The target is an IS200/IS605 family transposase.

Target sequence: MGSTHSSLHYHLVFSTRKRESWFEADFRPPLFAYLGGVVRGLKGVPHAVGGVADHVHLLVGLRPAHCLSDFMRDLKADSSKWIKGKLQRKAFGWQSGYGAFSVGAPDLEKVRQYVLSQEEHHRKLSFEDEYLAFLRRGLVEYDERYLWG

Starting minibinder sequence: DKLREEAAKEAIRQFKEAYEKTGGDVNDALFIVEIRAFRNGYPPEYVKYFREALKEIAKDNPDLVDALDKFAKGQEWLLETQADAPPFKELRER

This is the structural model for those sequences.
């Protein structure tokens, strides 16, 4: 928190390459800790980290000086290197893109709870349907043929 | 400090066990030990000293030290903010 008073929050979503199920339940808490640590190292504020076997959600606060694309590149690159080392699998990779959706301060707690409830949420909802819903609510134009890169 | 000494001794003990299991792979052994410490739900101060010992073991590999530091900072954040969320709650209650 700097002397500039900003409320810049993003709901970030990205999947493993080809939506492969790399993240077993026992791996998820340490993965989420690492992701939160990277966010802090990049001078962001992690409000929540969640996910399931094939994708992660982060709710973060960023400063005005952050470039979102640089932040995402660094977050994905660092975590990919860490995941490959911990899973002992060179084949791991993130998708080439990501979803980023602004979150107003009044909605912050609602989105935080959504991020924390991913395992419960995905008992009934596929990631594809979830992601499309976010794109529509976020008024993001998309081509279904290129959705997962 | 007795807590620091106890945490360091345990980190070294666990590292030696994991090192043998991984066939002498330092990186894999440190990862196994770090994940076990996270899952065991150690108190924050103990985890701090535990990880200091792991960083000393890894000191000649800057990338590994950096990763351990980020993990430590993330664990502190999680315990402060998400301890009651489902995957972390289940881990704590185990």
């Amino acid at each position: 928190m700097g002397s500039t008073h900003s409320s810049l929050h993003y709901h970030l979503v990205f999947s493993t390459r080809k939506r492969e199920s790399w993240f077993e339940a026992d791996f998820r808490p340490p993965l989420f800790a690492y992701l939160g640590g990277v966010v802090r190292g990049l001078k962001g504020v992690p409000h929540a980290v969640g996910g399931v076997a094939d994708h992660v959600h982060l709710l973060v606060g960023l400063r005005p000086a952050h470039c979102l694309s640089d932040f995402m590149r660094d977050l994905k690159a660092d975590s990919s290197k860490w995941i490959k080392g911990k899973l002992q699998r060179k084949a791991f990779g993130w998708q080439s893109g990501y979803g980023a959706f602004s979150v107003g301060a009044p909605d912050l707690e609602k989105v935080r709870q959504y991020v924390l409830s991913q395992e419960e949420h995905h008992r009934k909802l596929s990631f594809e349907d979830e992601y499309l819903a976010f794109l529509r609510r976020g008024l993001v134009e998309y081509d279904e043929r290129y959705l997962w890169g | 400090d007795k807590l620091r000494e106890e945490a360091a001794k345990e980190a070294i003990r666990q590292f030696k066990e994991a090192y043998e299991k991984t066939g002498g792979d330092v990186n894999d052994a440190l990862f196994i030990v770090e994940i076990r410490a996270f899952r065991n739900g150690y108190p924050p101060e103990y985890v701090k000293y535990f990880r200091e010992a792991l960083k000393e073991i890894a000191k000649d590999n800057p990338d590994l030290v950096d990763a351990l530091d980020k993990f430590a900072k993330g664990q502190e954040w999680l315990l402060e903010t998400q301890a009651d969320a489902p995957p972390f709650k289940e881990l704590r209650e185990r």

Every structure and every binding outcome described here comes from computation rather than measurement.

The first step is Q82Y, with the starting design as the template. Q82, on the binder's helix 4, rests against the target's A48 and L116 and hydrogen-bonds to the backbone of its V49. With Q82Y, the modelled complex seems more loosely bound. The variant cannot be placed reliably, but a rigid ring probably fits poorly where a slim amide reaches the target's strand.

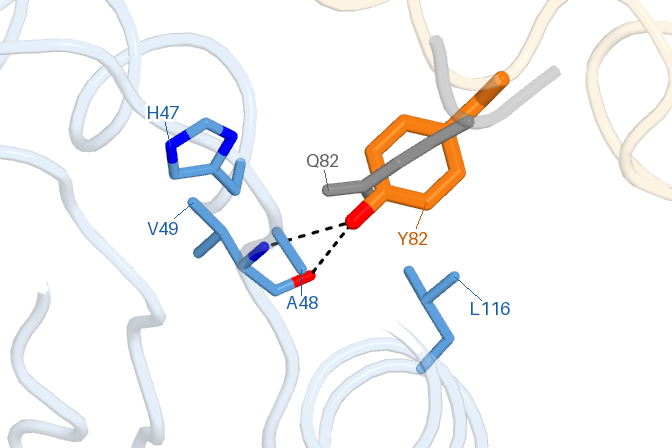
Q82Y beside target H47, A48, V49 and L116, with the old side chain gray, the new one orange and the target's residues blue. In every panel, a dashed line is a polar contact in that particular model; a bond that most other predictions lack is treated as absent in the text.

Next is K70N+F88D. K70, on helix 4, lies against target Y34 and forms a salt bridge with target D78, while F88, on helix 5, covers target P29 and F32. The variant is predicted to bind about as tightly as the template, which stays unchanged. N70 hydrogen-bonds to target Y34 and D78 and touches V38, whereas D88 finds no lasting partner. Elsewhere, binder E80 pairs with target R40, and binder Q82 lets go of target V49 and L116. Gains may be offsetting losses.

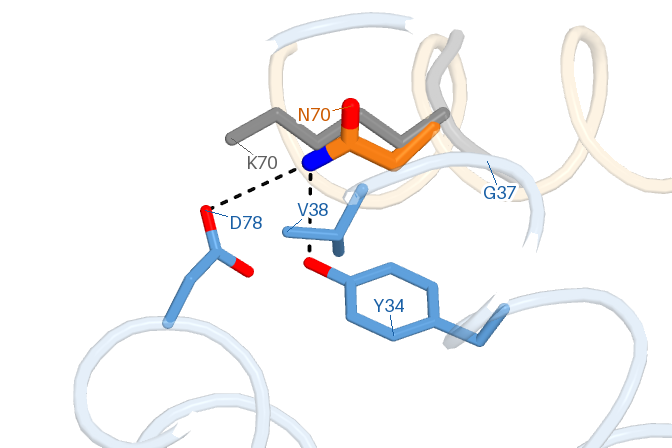
K70N with target Y34, G37, V38 and D78.

K70L+Q82W replaces both the lysine beside target Y34 and D78 and the glutamine beside target A48, V49 and L116. The pair is expected to leave the binder less able to bind the target. There is no trustworthy pose to inspect. Both substitutions trade a polar contact for hydrophobic bulk, and either could be responsible.

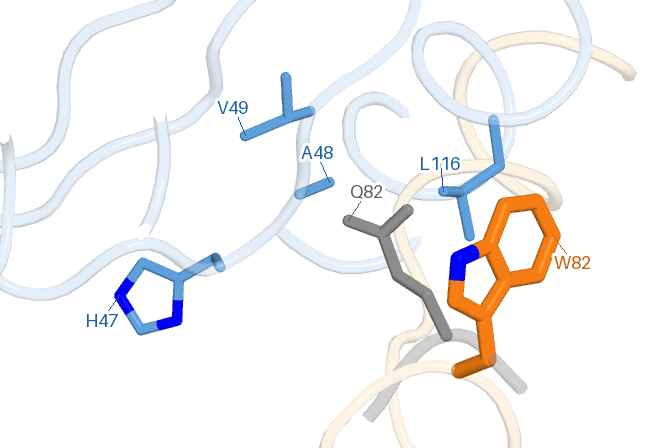
Q82W overlaid on the template's pose, near target H47, A48, V49 and L116.

K70S changes only the lysine that meets target Y34 and D78. Binding to the target drops, per the model, and the binder's placement becomes uncertain. Asparagine is tolerated here, at least alongside F88D, so the charge may be dispensable; serine is perhaps too short to reach the same partners.

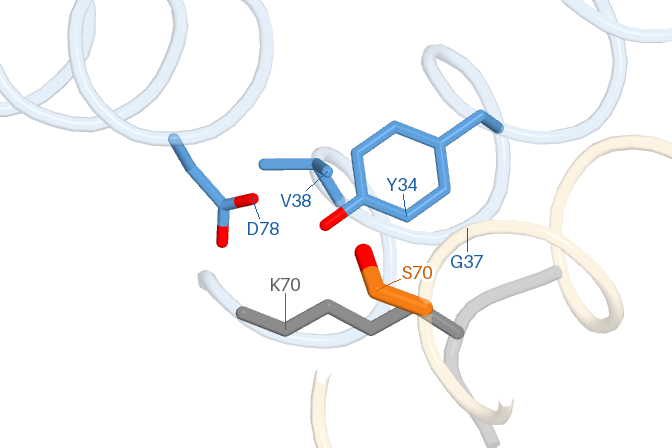
K70S superimposed on the template's pose, with target Y34, G37, V38 and D78.

Now take W77M+A85M. W77, on helix 4, lies across target G36 and the strand from P46 to V49, hydrogen-bonding to the P46 backbone. A85, in the following loop, touches target L116. When you put both methionines into the binder, predicted affinity falls. No dependable arrangement emerges. The loss of the broad aromatic face is the likelier cause, though this step does not separate the two substitutions.

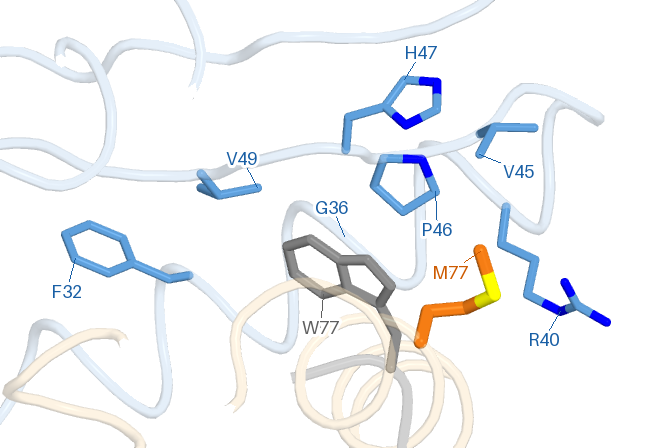
W77M among target F32, G36, R40, P46, H47 and V49.

D63W+G74V alters two positions on helix 4. D63 makes a salt bridge with target K81, and G74 just grazes target A33, G36 and G37. With this pair, the computed complex seems more loosely bound, and its geometry is unresolved. Valine may hold the two helices apart, but the missing salt bridge could matter too.

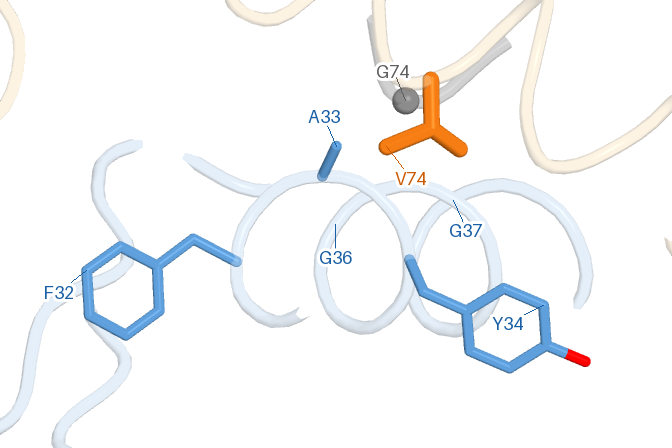
G74V facing target F32, A33, Y34, G36 and G37.

A85L enlarges the loop alanine that touches target L116. The resulting complex is predicted to be about as tight as the template's, and the substitution is not kept. L85 meets the same target leucine, and binder R94 picks up a salt bridge to target D26. There appears to be room here, with little reward for filling it.

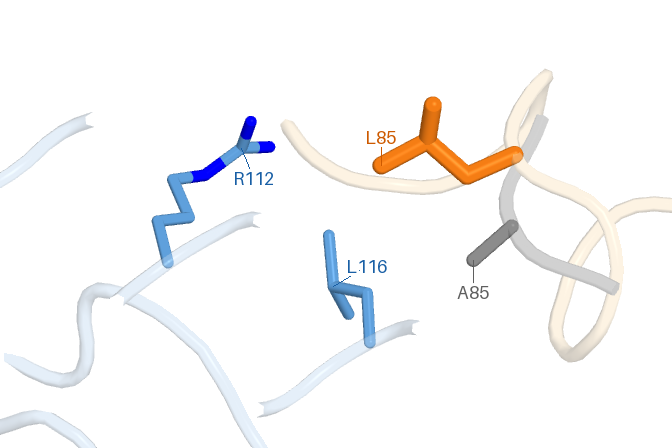
A85L next to target R112 and L116.

G74E puts an acid where the binder's glycine skims target A33, G36 and G37. The variant is expected to be less able to bind. The model settles on no clear pose, plausibly because a long, charged side chain has neither space nor water around it where the helices approach so closely.

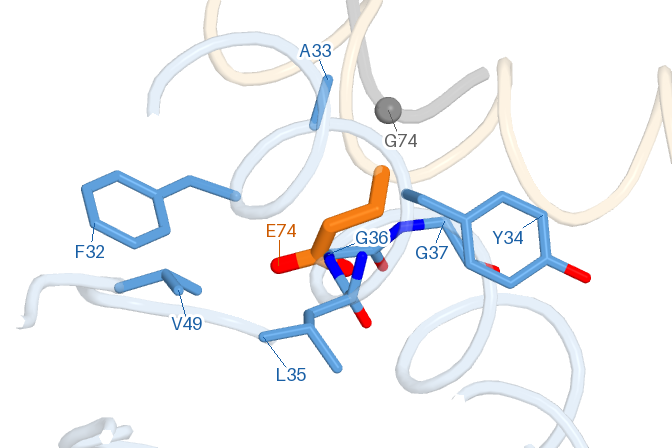
G74E overlaid on the template's pose, with target F32 through G37 and V49.

In R39H+W77F, helix 2 gives up the arginine paired with target D26, and helix 4 gives up the tryptophan over target G36 and P46 to V49. Modelled binding holds steady, so the template stands. H39 has no consistent contact. F77 covers the same patch as tryptophan without the hydrogen bond, suggesting that the aromatic surface matters more. New salt bridges, from binder D28 and E80 to target K86 and R40 respectively, may also compensate.

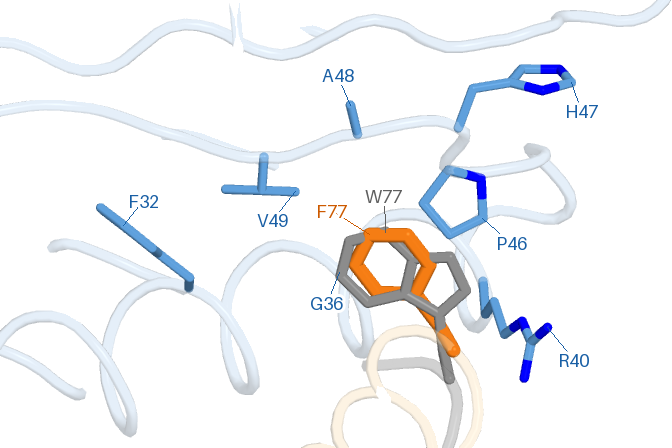
W77F against target F32, G36, R40 and P46 through V49.

The next step is D28L. On helix 2, D28 touches and hydrogen-bonds to Q88, in a target loop. When you put leucine there, predicted affinity rises, and this variant becomes the template. L28 still leans on target Q88, without the hydrogen bond, and binder R94 gains a salt bridge to target D26. That bridge also appears with A85L, to no benefit, so the contacts don't readily explain the gain. Perhaps leucine is easier than aspartate to shield from water.

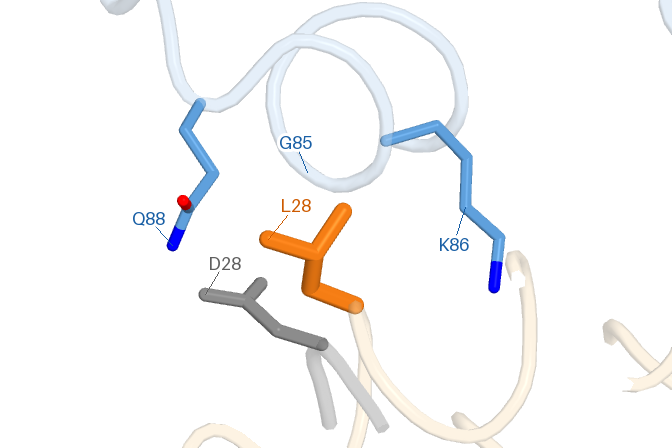
D28L beside target G85, K86 and Q88.

G74F, made with L28 in place, swaps an aromatic ring for the glycine that brushes target A33, G36 and G37. With G74F, the modelled complex seems far more loosely bound, and no credible pose is found. Valine, glutamate and phenylalanine differ widely in chemistry, so simple lack of space is the explanation that best fits them all.

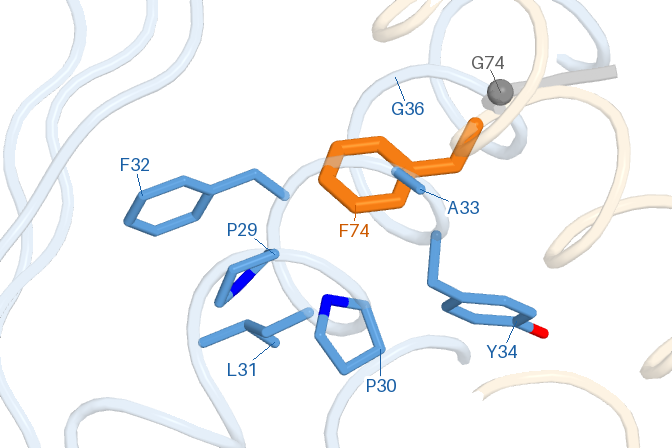
G74F superimposed on the template's pose, near target P29 through Y34 and G36.

W77E replaces the ring that covers target G36, P46, A48 and V49 and donates a hydrogen bond to the P46 backbone. This variant is predicted to bind far less tightly than the template. Its contacts cannot be read with confidence, but a carboxylate should be a poor match for a largely nonpolar patch that accepts tryptophan or phenylalanine.

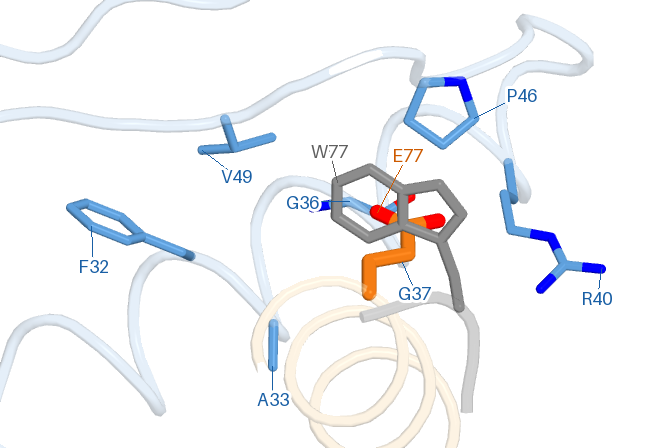
W77E overlaid on the template's pose, with target F32, G36, R40, P46 and V49.

Q82V shortens the side chain that bonds to the backbone of target V49 and touches target L116. The substitution is expected to leave the binder much less able to bind, and the placement is again unreliable. Since small and large replacements both fare badly, the site probably prefers glutamine's combination of reach, flexibility and a polar tip.

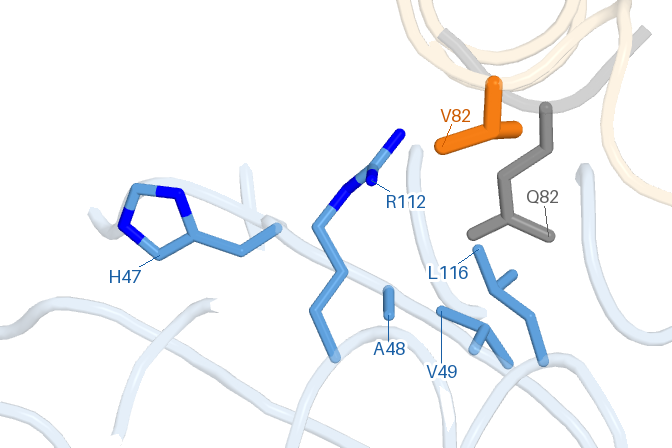
Q82V near target H47, A48, V49, R112 and L116.

A67Q lengthens a helix 4 alanine that scarcely reaches target Y34 and W82. Binding rises, per the model, and A67Q joins D28L in the template. Q67 now lies against both aromatic residues, although binder R39 and R94 lose their salt bridges to target D26. The longer side chain likely fills a gap beside the rings while its amide remains compatible with water.

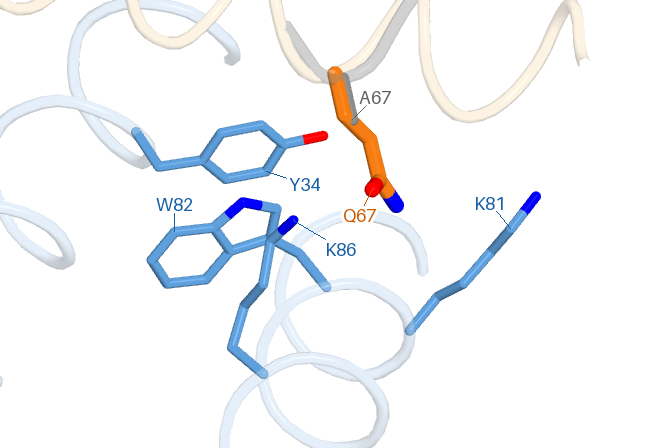
A67Q with target Y34, K81, W82 and K86.

F38L+L78V trims two hydrophobic residues: F38, on helix 2, sits against target P29, and L78, on helix 4, against target F32 and A33. When you put both into the binder, predicted affinity rises sharply, and both are carried into the template. L38 touches target A33 as well as P29, while V78 keeps only A33. Farther away, binder N27 hydrogen-bonds to the backbone of target G85, and binder K73 settles onto target G37 and G41 as binder K70 leaves G37. Smaller side chains may let the helices seat better, but neither substitution can be credited alone.

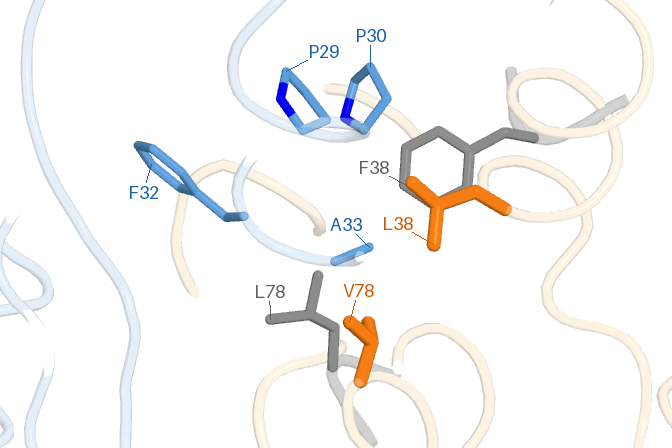
F38L+L78V around target P29, P30, F32 and A33.

F88W enlarges the helix 5 ring that now covers target P29, F32 and A33. With F88W, the computed complex seems just as tightly bound, and the template keeps phenylalanine. W88 contacts target P29 and F32 and hydrogen-bonds to the P29 backbone. Meanwhile binder Q82 shifts its hydrogen bond from target V49 to H47 and leaves L116, and binder T81 loses its backbone bond to target R112. The larger ring appears to trade one set of contacts for another.

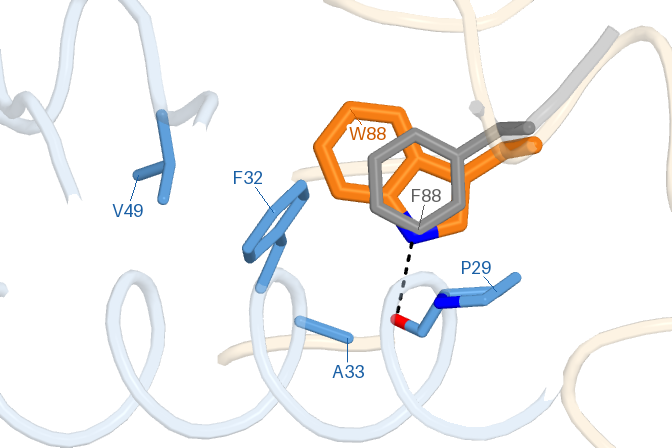
F88W beside target P29, F32, A33 and V49.

E80R reverses the charge of a helix 4 glutamate that forms a salt bridge with target R40. The variant is predicted to bind about as tightly as the template and is not taken forward. R80 sits near a like charge, but target R40 now pairs with binder E76 and the backbone of binder K73, leaving binder W77. That flexible arginine seems to absorb the change by switching partners.

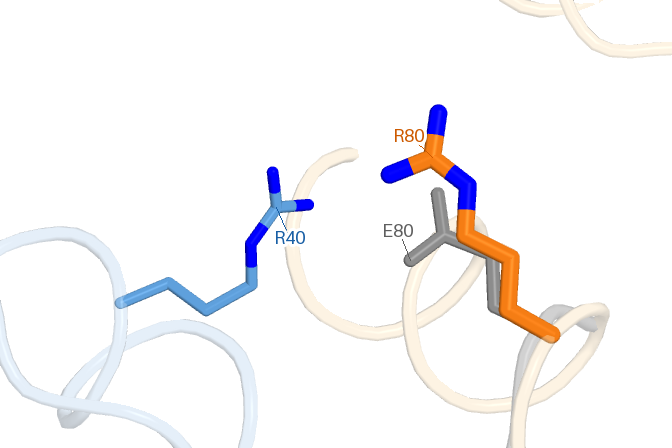
E80R and target R40.

F31H replaces the helix 2 phenylalanine nestled among target F27, P30, W82 and K86. The substitution is expected to leave the binder just as able to bind, so F31 stays. H31 loses target F27 but keeps the others, suggesting that a smaller, more polar ring can do much the same job.

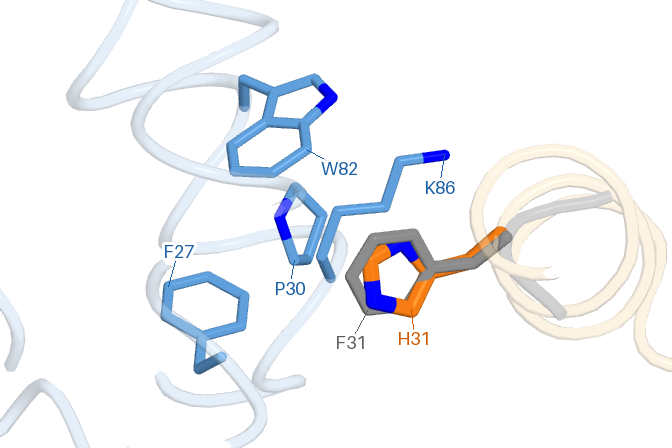
F31H among target F27, P30, W82 and K86.

The best design overall is D28L+F38L+A67Q+L78V, which is predicted to bind far better than the starting design.

Final sequence: DKLREEAAKEAIRQFKEAYEKTGGDVNLALFIVEIRALRNGYPPEYVKYFREALKEIAKDNPDLVDQLDKFAKGQEWVLETQADAPPFKELRER

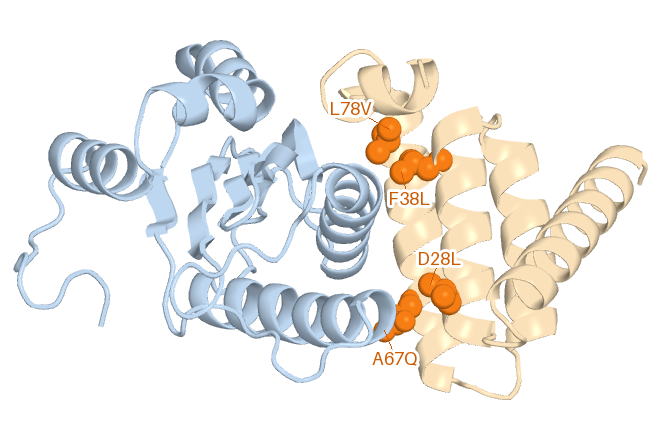
The whole final complex, with the target pale blue, the binder pale orange and the side chains of D28L+F38L+A67Q+L78V as orange spheres.

The predictions favor a binder whose helix 4 lies close along the target helix bearing A33, G36 and G37. That means glycine at binder position 74, an aromatic ring at 77 over the target's P46 to V49 strand, and glutamine at 82 beside that strand's backbone. They also favor glutamine at 67, against target Y34 and W82, and a polar residue at 70 long enough to reach target Y34 and D78. Around target P29 and A33, moderately sized hydrophobic residues at binder 38 and 78 do better, as a pair, than bulkier ones. On helix 2, leucine is preferred to aspartate at 28, and either phenylalanine or histidine serves at 31.

Binder positions 39, 80, 85 and 88 look more forgiving, and no particular salt bridge to target D26 or R40 appears essential. What the predictions disfavor is added bulk at 74, a nonaromatic residue at 77 (especially an acid), an aromatic or branched hydrophobic residue at 82, and a side chain as short as serine at 70.